The target is the nucleoid-associated protein EDM53_04745 from Rickettsiales, or possibly one domain of it. Its site is a largely helical surface with a short strand along one edge, and the binder is a 126-residue nanobody.

Target sequence: MNINQIMKQASMLQNKMQEVQQRLDILDVTGTSGGGMVKATVSGKGEIKKISIDKSLVSSGDDIEILEDLIVTALKNAKSNADALVQEEMQTLGIPLEMMKLPI

Starting nanobody: DVQLVESGGGLVQAGGSLRVSCAASGRTSSIKVMGWFRQAPGKEREFVAAITWKPHATYYADSVKGRFTISRDSAKNTVYLQMNSLKPEDTAVYYCAALRVLSILLWPPPDGYDYWGQGTQVTVSS

Predicted starting complex, target first:
């Protein structure tokens, strides 16, 4: 692949990066903990959107530290899932991850 | 190969609800994305919703966001589209599609999907 072909492909990717960023914002990615009793939803960028907690965890109420740990775990899982999806699609498209971090 | 079979279409009054299903069979382990498209008479096929197989992620067309919910049952290799607050403009043939590569950010284009069902008719009367 010559330098002119590389530069053309990079320009096409850069023109699409704004569209990709907008789609990342509206993508809903879920992470879970506690066997699915705690669910976290983040955007494709890892921005936190929602936490859902099964009522049985609240009504059993024995140890709030366990609930806090489950919430953190669900959030970490959701963010990891979002990162994995973005990385996999960028690999499939041949987009270097560095291009996703270009300044505005 | 992969075969997709839609079911659950029908006639419903405006404001009503309907759930369509898509069962995947065959070499389903290769599927990365499943989605729904629709085509009204005289119009181009348009994207409705998509869900990734693992991890769980969803994406909706603006016209259905908040009214439709896509979900899946991993035990049955089945994807559902719950359609609430239906409008006459939702009338279309609804197609299930599956894609072996992850592509949900740039283009969920119809010509990029590997497998298609035969479609199920959804008719919303006023």
């Amino acid at each position: 692949m010559n330098i002119n072909q590389i530069m053309k492909q990079a320009s096409m990717l850069q023109n699409k990066m704004q569209e990709v960023q907008q789609r990342l914002d509206i993508l809903d990615v879920t992470g879970t903990s506690g066997g699915g009793m705690v669910k976290a939803t983040v955007s494709g960028k890892g921005e936190i959107k929602k936490i859902s907690i099964d009522k049985s965890l609240v009504s059993s109420g024995d140890d709030i530290e366990i609930l806090e740990d489950l919430i953190v775990t669900a959030l970490k899982n959701a963010k990891s899932n979002a990162d994995a999806l973005v990385q996999e699609e960028m690999q499939t498209l041949g987009i270097p991850l560095e291009m996703m971090k270009l300044p505005i | 190969d992969v075969q997709l079979v839609e079911s659950g279409g029908g006639l419903v009054q405006a404001g009503g609800s309907l759930r369509v299903s898509c069962a995947a069979s065959g070499r389903t382990s290769s599927i990365k994305v499943m989605g729904w498209f629709r085509q009204a008479p005289g119009k181009e096929r348009e994207f409705v919703a998509a869900i990734t197989w693992k991890p769980h992620a969803t994406y909706y067309a603006d016209s259905v966001k908040g009214r439709f919910t896509i979900s899946r049952d991993s035990a049955k290799n089945t994807v559902y589209l719950q359609m609430n607050s239906l409008k006459p403009e939702d009338t279309a043939v609804y197609y299930c599609a599956a894609l072996r590569v992850l592509s949900i950010l740039l283009w969920p284009p119809p010509d990029g999907y590997d497998y298609w069902g035969q479609g199920t008719q959804v008719t919303v009367s006023s």

Numbering runs sequentially along each chain and follows no antibody scheme. Every structure and outcome here is a computed prediction, and none is an experimental measurement.

One helical stretch of the target presents Val20, Arg23, Leu24 and Ile26, then leads through Leu27 into the strand of Asp28, Val29 and Thr30. Another helix presents Asn81, Leu85, Glu88, Glu89 and Thr92. The nanobody's CDR2 (positions 55 to 59 are in contact) pairs with the strand through backbone hydrogen bonds, while CDR3 (contacts between 102 and 108) lies against the helices. Each design is built on the best so far, the incumbent, and compared with it.

The first design, A57Y in CDR2, is strongly disfavored by the calculation. Ala57 rests against target Leu27 and Val29, and with tyrosine there the nanobody has no reliable placement. The large ring may be hard to accommodate in the loop as it stands, but no new contacts are available to show why.

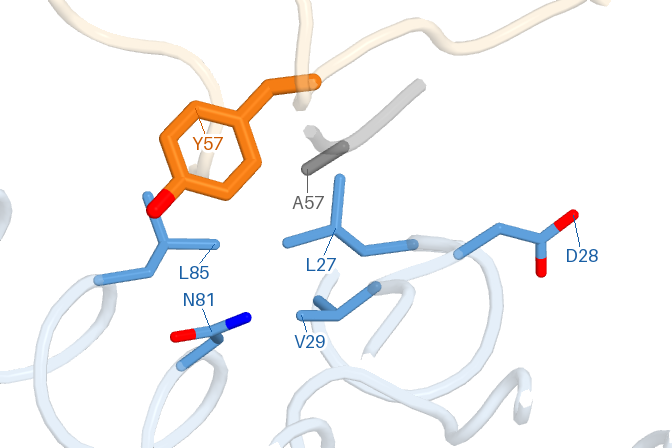
A57Y near target Leu27, Val29, Asn81 and Leu85, with the old side chain in gray, the new one in orange and target residues in blue. Throughout, dashed lines are the polar contacts of just the one model drawn; the text goes by what most predictions agree on, which may be fewer bonds.

S103H/P108D, in CDR3, is favored and becomes the incumbent. Ser103 only grazes target Glu89, whereas histidine hydrogen-bonds to it and reaches Thr92 and Leu93. Pro108 merely leans on target Arg23, whereas aspartate forms a salt bridge with it. Both mutations give a charged target residue a suitable partner, which plausibly outweighs a lost backbone hydrogen bond from binder Leu105 to Arg23, though their shares cannot be separated.

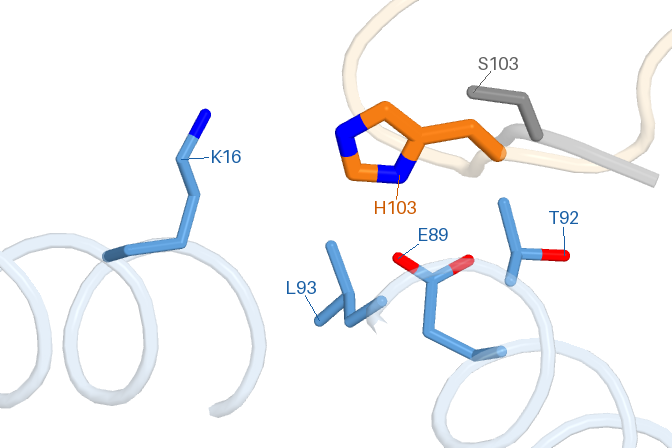
S103H with target Glu89, Thr92 and Leu93.

The calculation favors T52S/H56V/A57Y/V101S, and all four mutations are carried forward. Tyr57 now spans target Leu27, Val29, Asn81 and Leu85, and hydrogen-bonds to the Asn81 backbone. Val56 keeps the histidine's backbone pairing with target Thr30, and positions 52 and 101 have no lasting contact before or after. Binder Pro55 and Leu102 let go of target Leu85 as Ile104 picks it up. The tyrosine that was disfavored alone fits in this background, so its effect evidently depends on the other mutations.

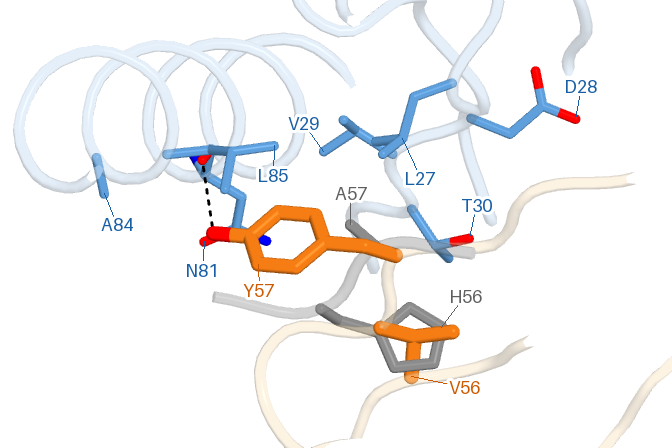
A57Y and H56V with target Leu27 to Thr30, Asn81 and Leu85.

V56N/Y57F/T58Y/Y59K is strongly disfavored, and the complex cannot be modelled with confidence. It rewrites the whole segment that pairs with the target strand. Phenylalanine lacks the hydroxyl of Tyr57, and lysine replaces Tyr59, which lies against target Arg23 and Ile26 and hydrogen-bonds to the arginine. Charge repulsion there is one possible cause among several.

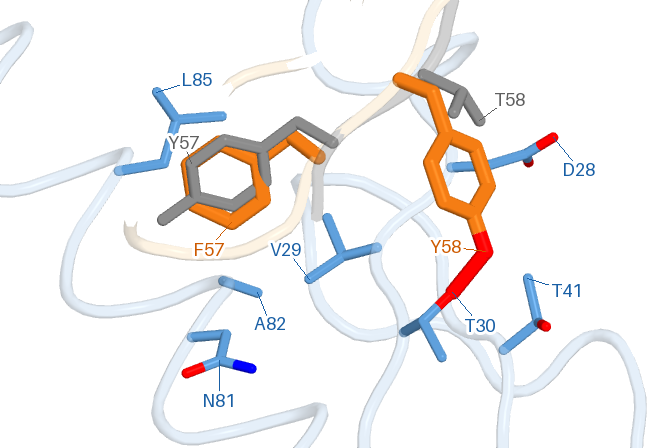
Y57F and T58Y with target Asp28, Val29, Thr30, Asn81 and Leu85.

With T58R/L105S, the result is strongly disfavored and the pose uncertain. Thr58 pairs with the backbone of target Asp28, and Leu105 covers target Glu19, Val20 and Arg23. Serine would leave much of that surface bare, and arginine may disturb the strand pairing, so either could be responsible.

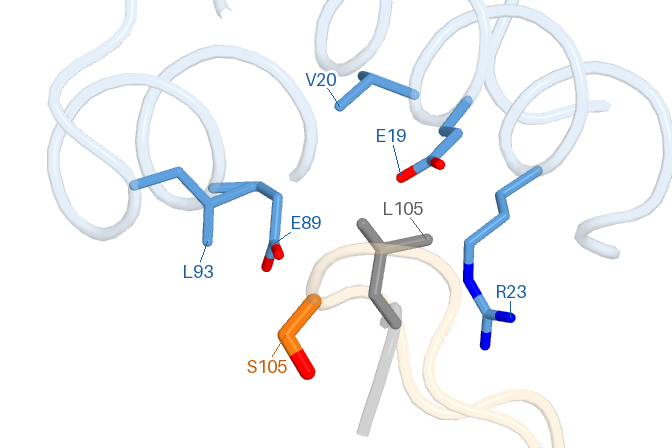
L105S with target Glu19, Val20 and Arg23.

L102F, in CDR3, is disfavored by the calculation. Leu102 only brushes target Glu89, while phenylalanine settles against Leu85 and Glu88. The added contact does not explain the outcome, and shows that touching more of the target need not improve a design.

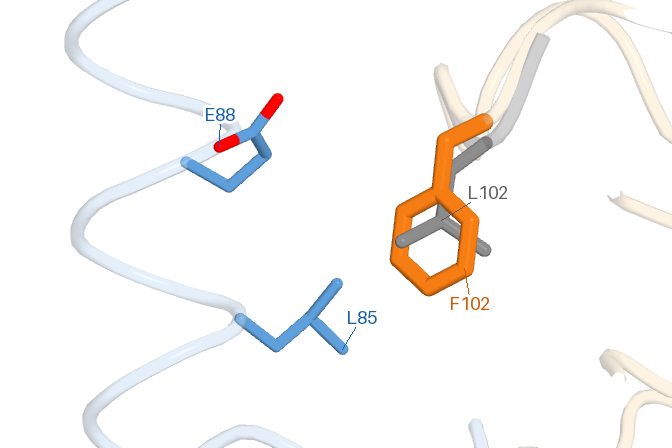
L102F with target Leu85 and Glu88.

The pair I104V/D108W is disfavored. Ile104 sits between the target helices, touching Arg23, Leu24, Leu27, Leu85 and Glu89, with its backbone hydrogen-bonded to Arg23 and Glu89. The shorter valine picks up Val20 but loses Leu24, Leu27 and the hydrogen bond to Arg23. Trp108 lies against Arg23 without a salt bridge, and binder Leu105 loses touch with that arginine. Poorer filling and the missing charge pair probably both matter.

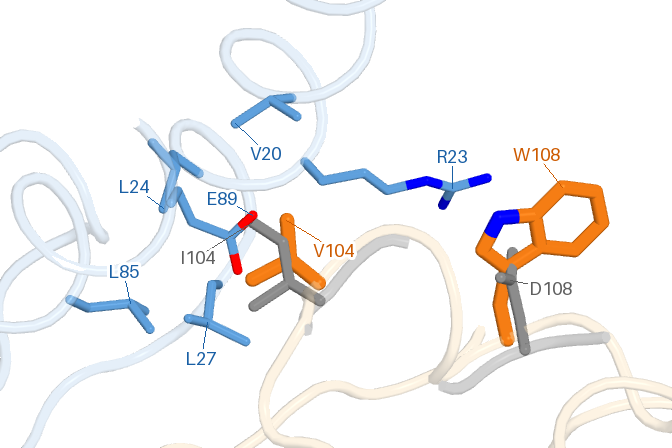
I104V and D108W with target Val20, Arg23, Leu24, Leu27, Leu85 and Glu89.

Y59H is neither favored nor disfavored, so the incumbent stays. Histidine gives up the tyrosine's hydrogen bond and contact with target Arg23, keeps Ile26 and adds Leu27. A ring beside Ile26 appears to be enough, with the hydrogen bond dispensable.

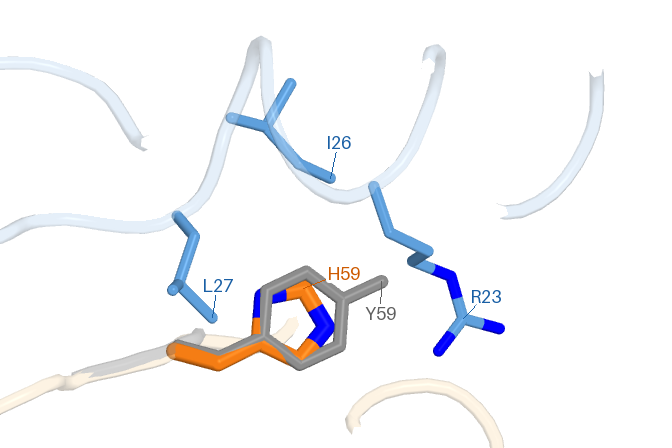
Y59H with target Arg23, Ile26 and Leu27.

The calculation disfavors D108E. Glutamate retains the salt bridge to target Arg23 and also lies against it, so no lost contact accounts for the result. The shorter, less flexible aspartate may simply suit the distance better.

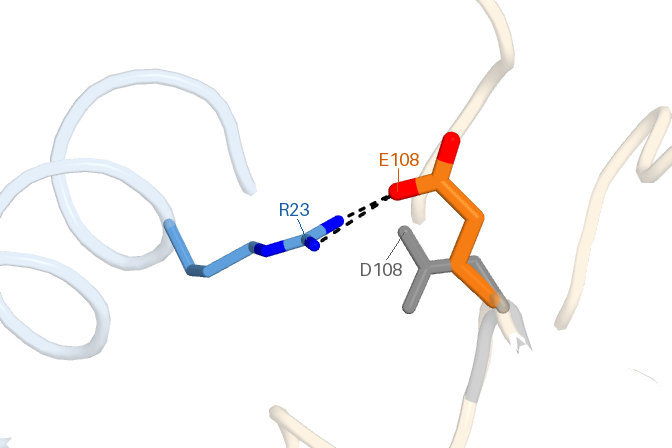
D108E with target Arg23.

V56N/Y59F/H103M/D108Y is strongly disfavored and yields no dependable pose. It removes the side-chain groups that bond binder Tyr59 and Asp108 to target Arg23, and His103 to target Glu89, while also changing the residue paired with Thr30. Stripping both charged residues of these partners is a likely cost, although no mutation is isolated.

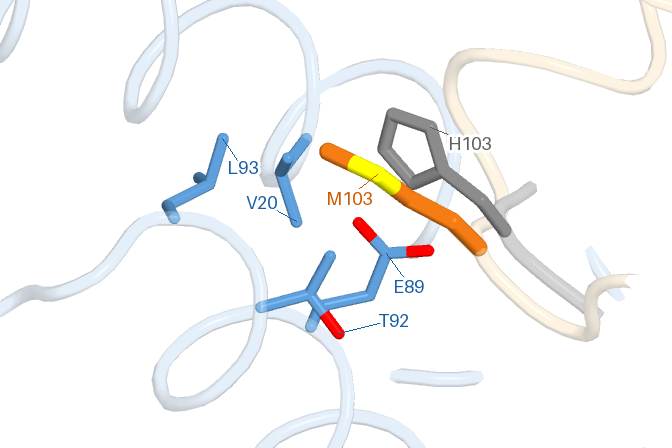
H103M with target Val20, Glu89, Thr92 and Leu93.

For Y57A/T58S the calculation is neutral, and neither mutation is kept. Ser58 preserves the backbone pairing with target Asp28. Ala57 touches only Val29, but binder Pro55 and Leu102 return to target Leu85, and Tyr59 to Leu27. Neighbors seem able to cover what the tyrosine vacates, which cautions against crediting Tyr57 alone for the earlier gain.

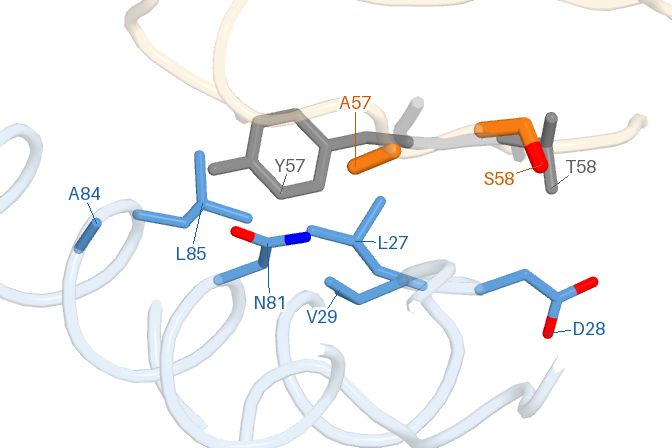
Y57A and T58S with target Leu27, Asp28, Val29, Asn81 and Leu85.

Y59S/L102F is strongly disfavored by the calculation, with no trustworthy placement. Serine removes the ring lying against target Arg23 and Ile26, and phenylalanine enlarges a residue that hardly meets the target. L102F alone costs less, which suggests that losing the ring at 59 adds to the damage.

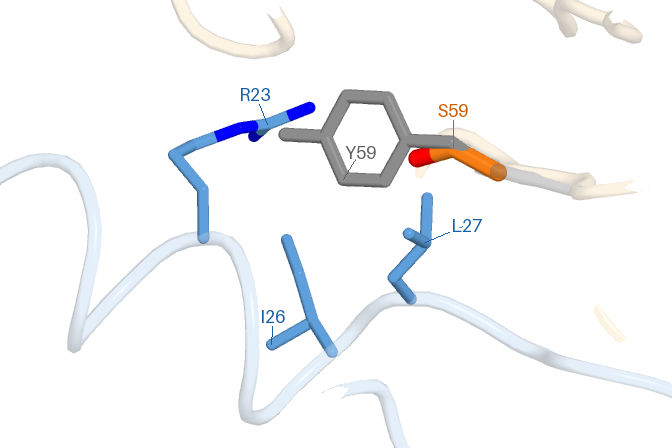
Y59S with target Arg23, Ile26 and Leu27.

The CDR3 design I104M/L105F is disfavored. Met104 keeps the backbone hydrogen bonds and most of the isoleucine's contacts, exchanging target Leu85 for Val20. Phe105 covers target Glu19, Val20 and Arg23 as leucine does, and binder Tyr59 loses its hydrogen bond to Arg23. So little changes that the contacts give no clear reason, though side-chain shape may matter beyond hydrophobicity.

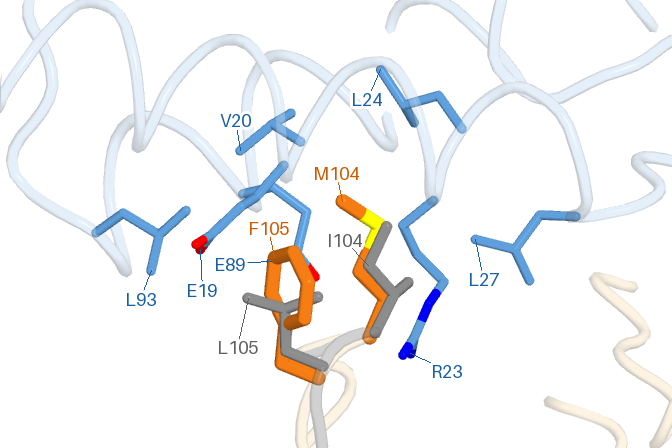
I104M and L105F with target Glu19, Val20, Arg23, Leu24, Leu27 and Glu89.

The calculation strongly disfavors Y57W/L105I and finds no secure pose. Tryptophan is bulkier than Tyr57 and cannot reproduce its hydroxyl's bond to the backbone of target Asn81. Isoleucine branches closer to the backbone than Leu105, which could spoil the fit over target Val20. The two effects cannot be told apart.

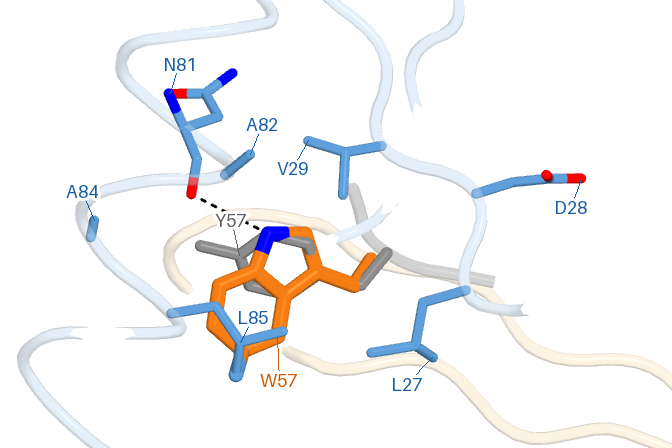
Y57W with target Leu27, Val29, Asn81 and Leu85.

Y57S/Y59R is disfavored. Ser57 still touches target Leu27 and Val29 but cannot reach Asn81 or Leu85. Arg59 keeps the Ile26 contact while bringing a positive charge close to target Arg23, and binder Ile104 loses both Leu85 and its backbone bond to Arg23. Since a small residue at 57 was tolerated earlier, repulsion is the more likely explanation.

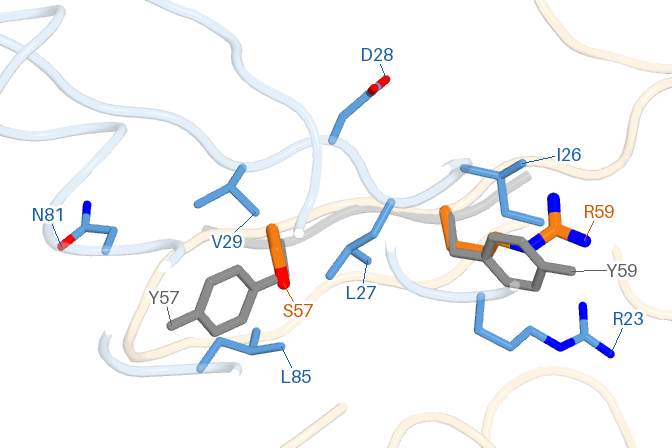
Y57S and Y59R with target Arg23, Ile26, Leu27, Val29, Asn81 and Leu85.

P55G, in CDR2, is favored by the calculation and becomes the incumbent. Pro55 touches target Asn81, whereas glycine has no persistent contact and binder Val56 meets Asn81 instead. The hydrogen bond from Tyr59 to target Arg23 disappears. The contacts show no obvious gain, but a freer backbone may let the loop settle more comfortably beside the strand.

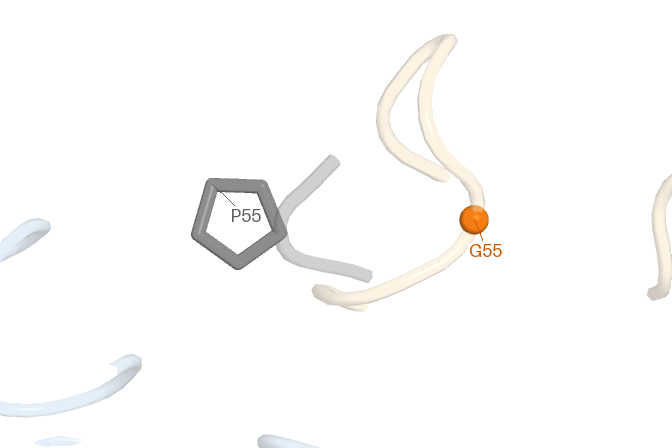
P55G, with the old binder laid onto the new pose and no target residue near enough to draw.

The combination Y57N/L102I/I104T/L105I is strongly disfavored, leaving the placement unresolved. Asparagine removes the ring spanning target Leu27 and Leu85, and threonine puts a smaller, polar side chain where Ile104 meets target Leu24, Leu27 and Leu85. Both loops probably lose their hold on the same hydrophobic patch, while the isoleucines at peripheral 102 and at 105, over target Val20, cannot be judged separately.

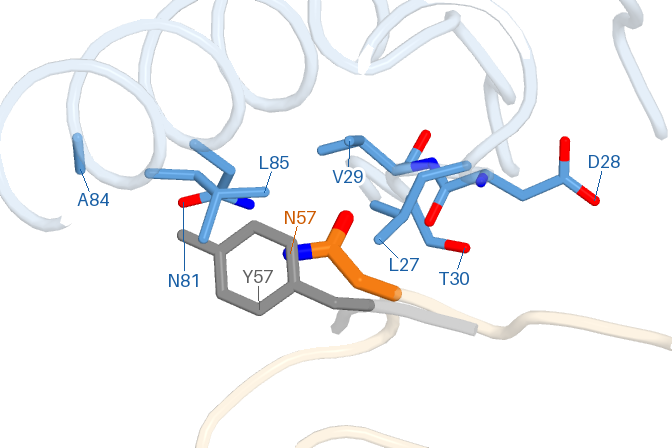
Y57N, with the variant laid onto the earlier design's pose, beside target Leu27, Val29, Asn81 and Leu85.

T58S/P109L comes out level with the incumbent and is not carried forward. Serine again keeps the backbone pairing with target Asp28, and position 109 has no lasting contact as either residue. Binder Tyr59 regains its hydrogen bond to target Arg23, while Trp107 loses contact with target Leu27.

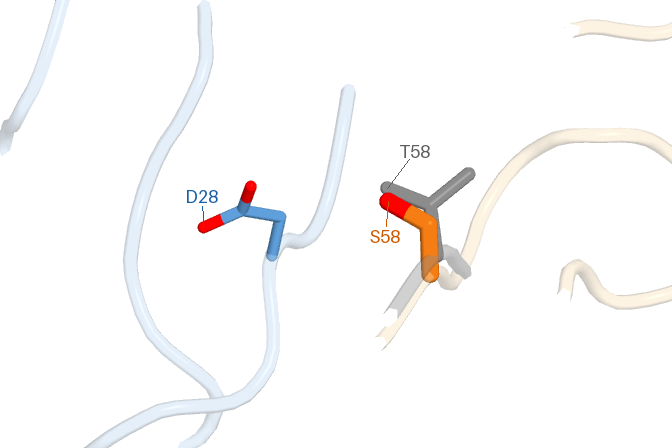
T58S with target Asp28.

Y57R is strongly disfavored by the calculation. Arginine keeps contact with target Leu85 and forms a salt bridge with Glu88, but abandons Leu27, Val29 and Asn81. Binder Ile104 also loses target Leu27 and Leu85, although it gains Val20 and Tyr59 picks up Leu27. The new charge pair apparently cannot compensate for disrupting the hydrophobic center.

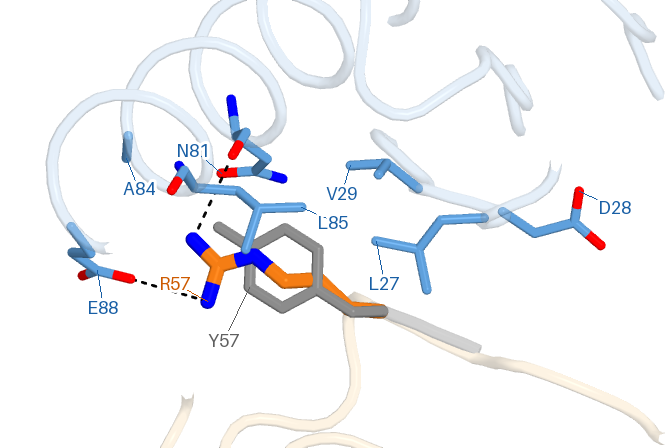
Y57R with target Leu27, Val29, Asn81, Leu85 and Glu88.

The best design overall carries T52S/P55G/H56V/A57Y/V101S/S103H/P108D. It is strongly favored over the starting nanobody, and its interface is predicted with confidence.

Final nanobody: DVQLVESGGGLVQAGGSLRVSCAASGRTSSIKVMGWFRQAPGKEREFVAAISWKGVYTYYADSVKGRFTISRDSAKNTVYLQMNSLKPEDTAVYYCAALRSLHILLWDPPDGYDYWGQGTQVTVSS

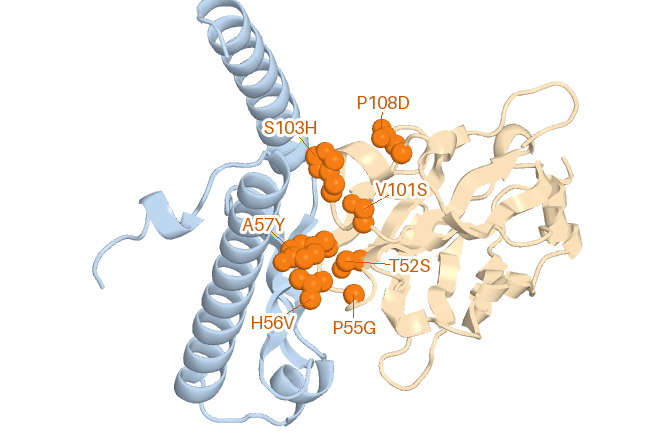
The whole final complex, with the target in pale blue, the binder in pale orange and side chains that differ from the start as orange spheres.

The predictions favor a binder that pairs with the target's strand and fills the hydrophobic patch formed by Leu24, Leu27, Val29 and Leu85. In CDR2, positions 56 and 58 bond to target Thr30 and Asp28 through their backbones, with valine serving at 56 and threonine or serine at 58. Glycine is preferred to proline at 55. Tyrosine at 57 spans the patch in a suitable background, although alanine can match it alongside Ser58, and 59 does well with a tyrosine or histidine ring beside target Ile26.

In CDR3, the predictions favor isoleucine at 104 between the helices and leucine at 105 over target Val20, with Trp107 touching target Leu27. Every design that changes 104 or 105 is disfavored, though always with other mutations present. Flanking them, histidine at 103 partners target Glu89, and aspartate at 108 suits target Arg23 better than glutamate does. The changes to avoid are arginine at 57, positive charge at 59 near Arg23, phenylalanine at 102, and small polar residues at 104 or 105. An extra contact at the rim is not expected to make up for disturbing the center.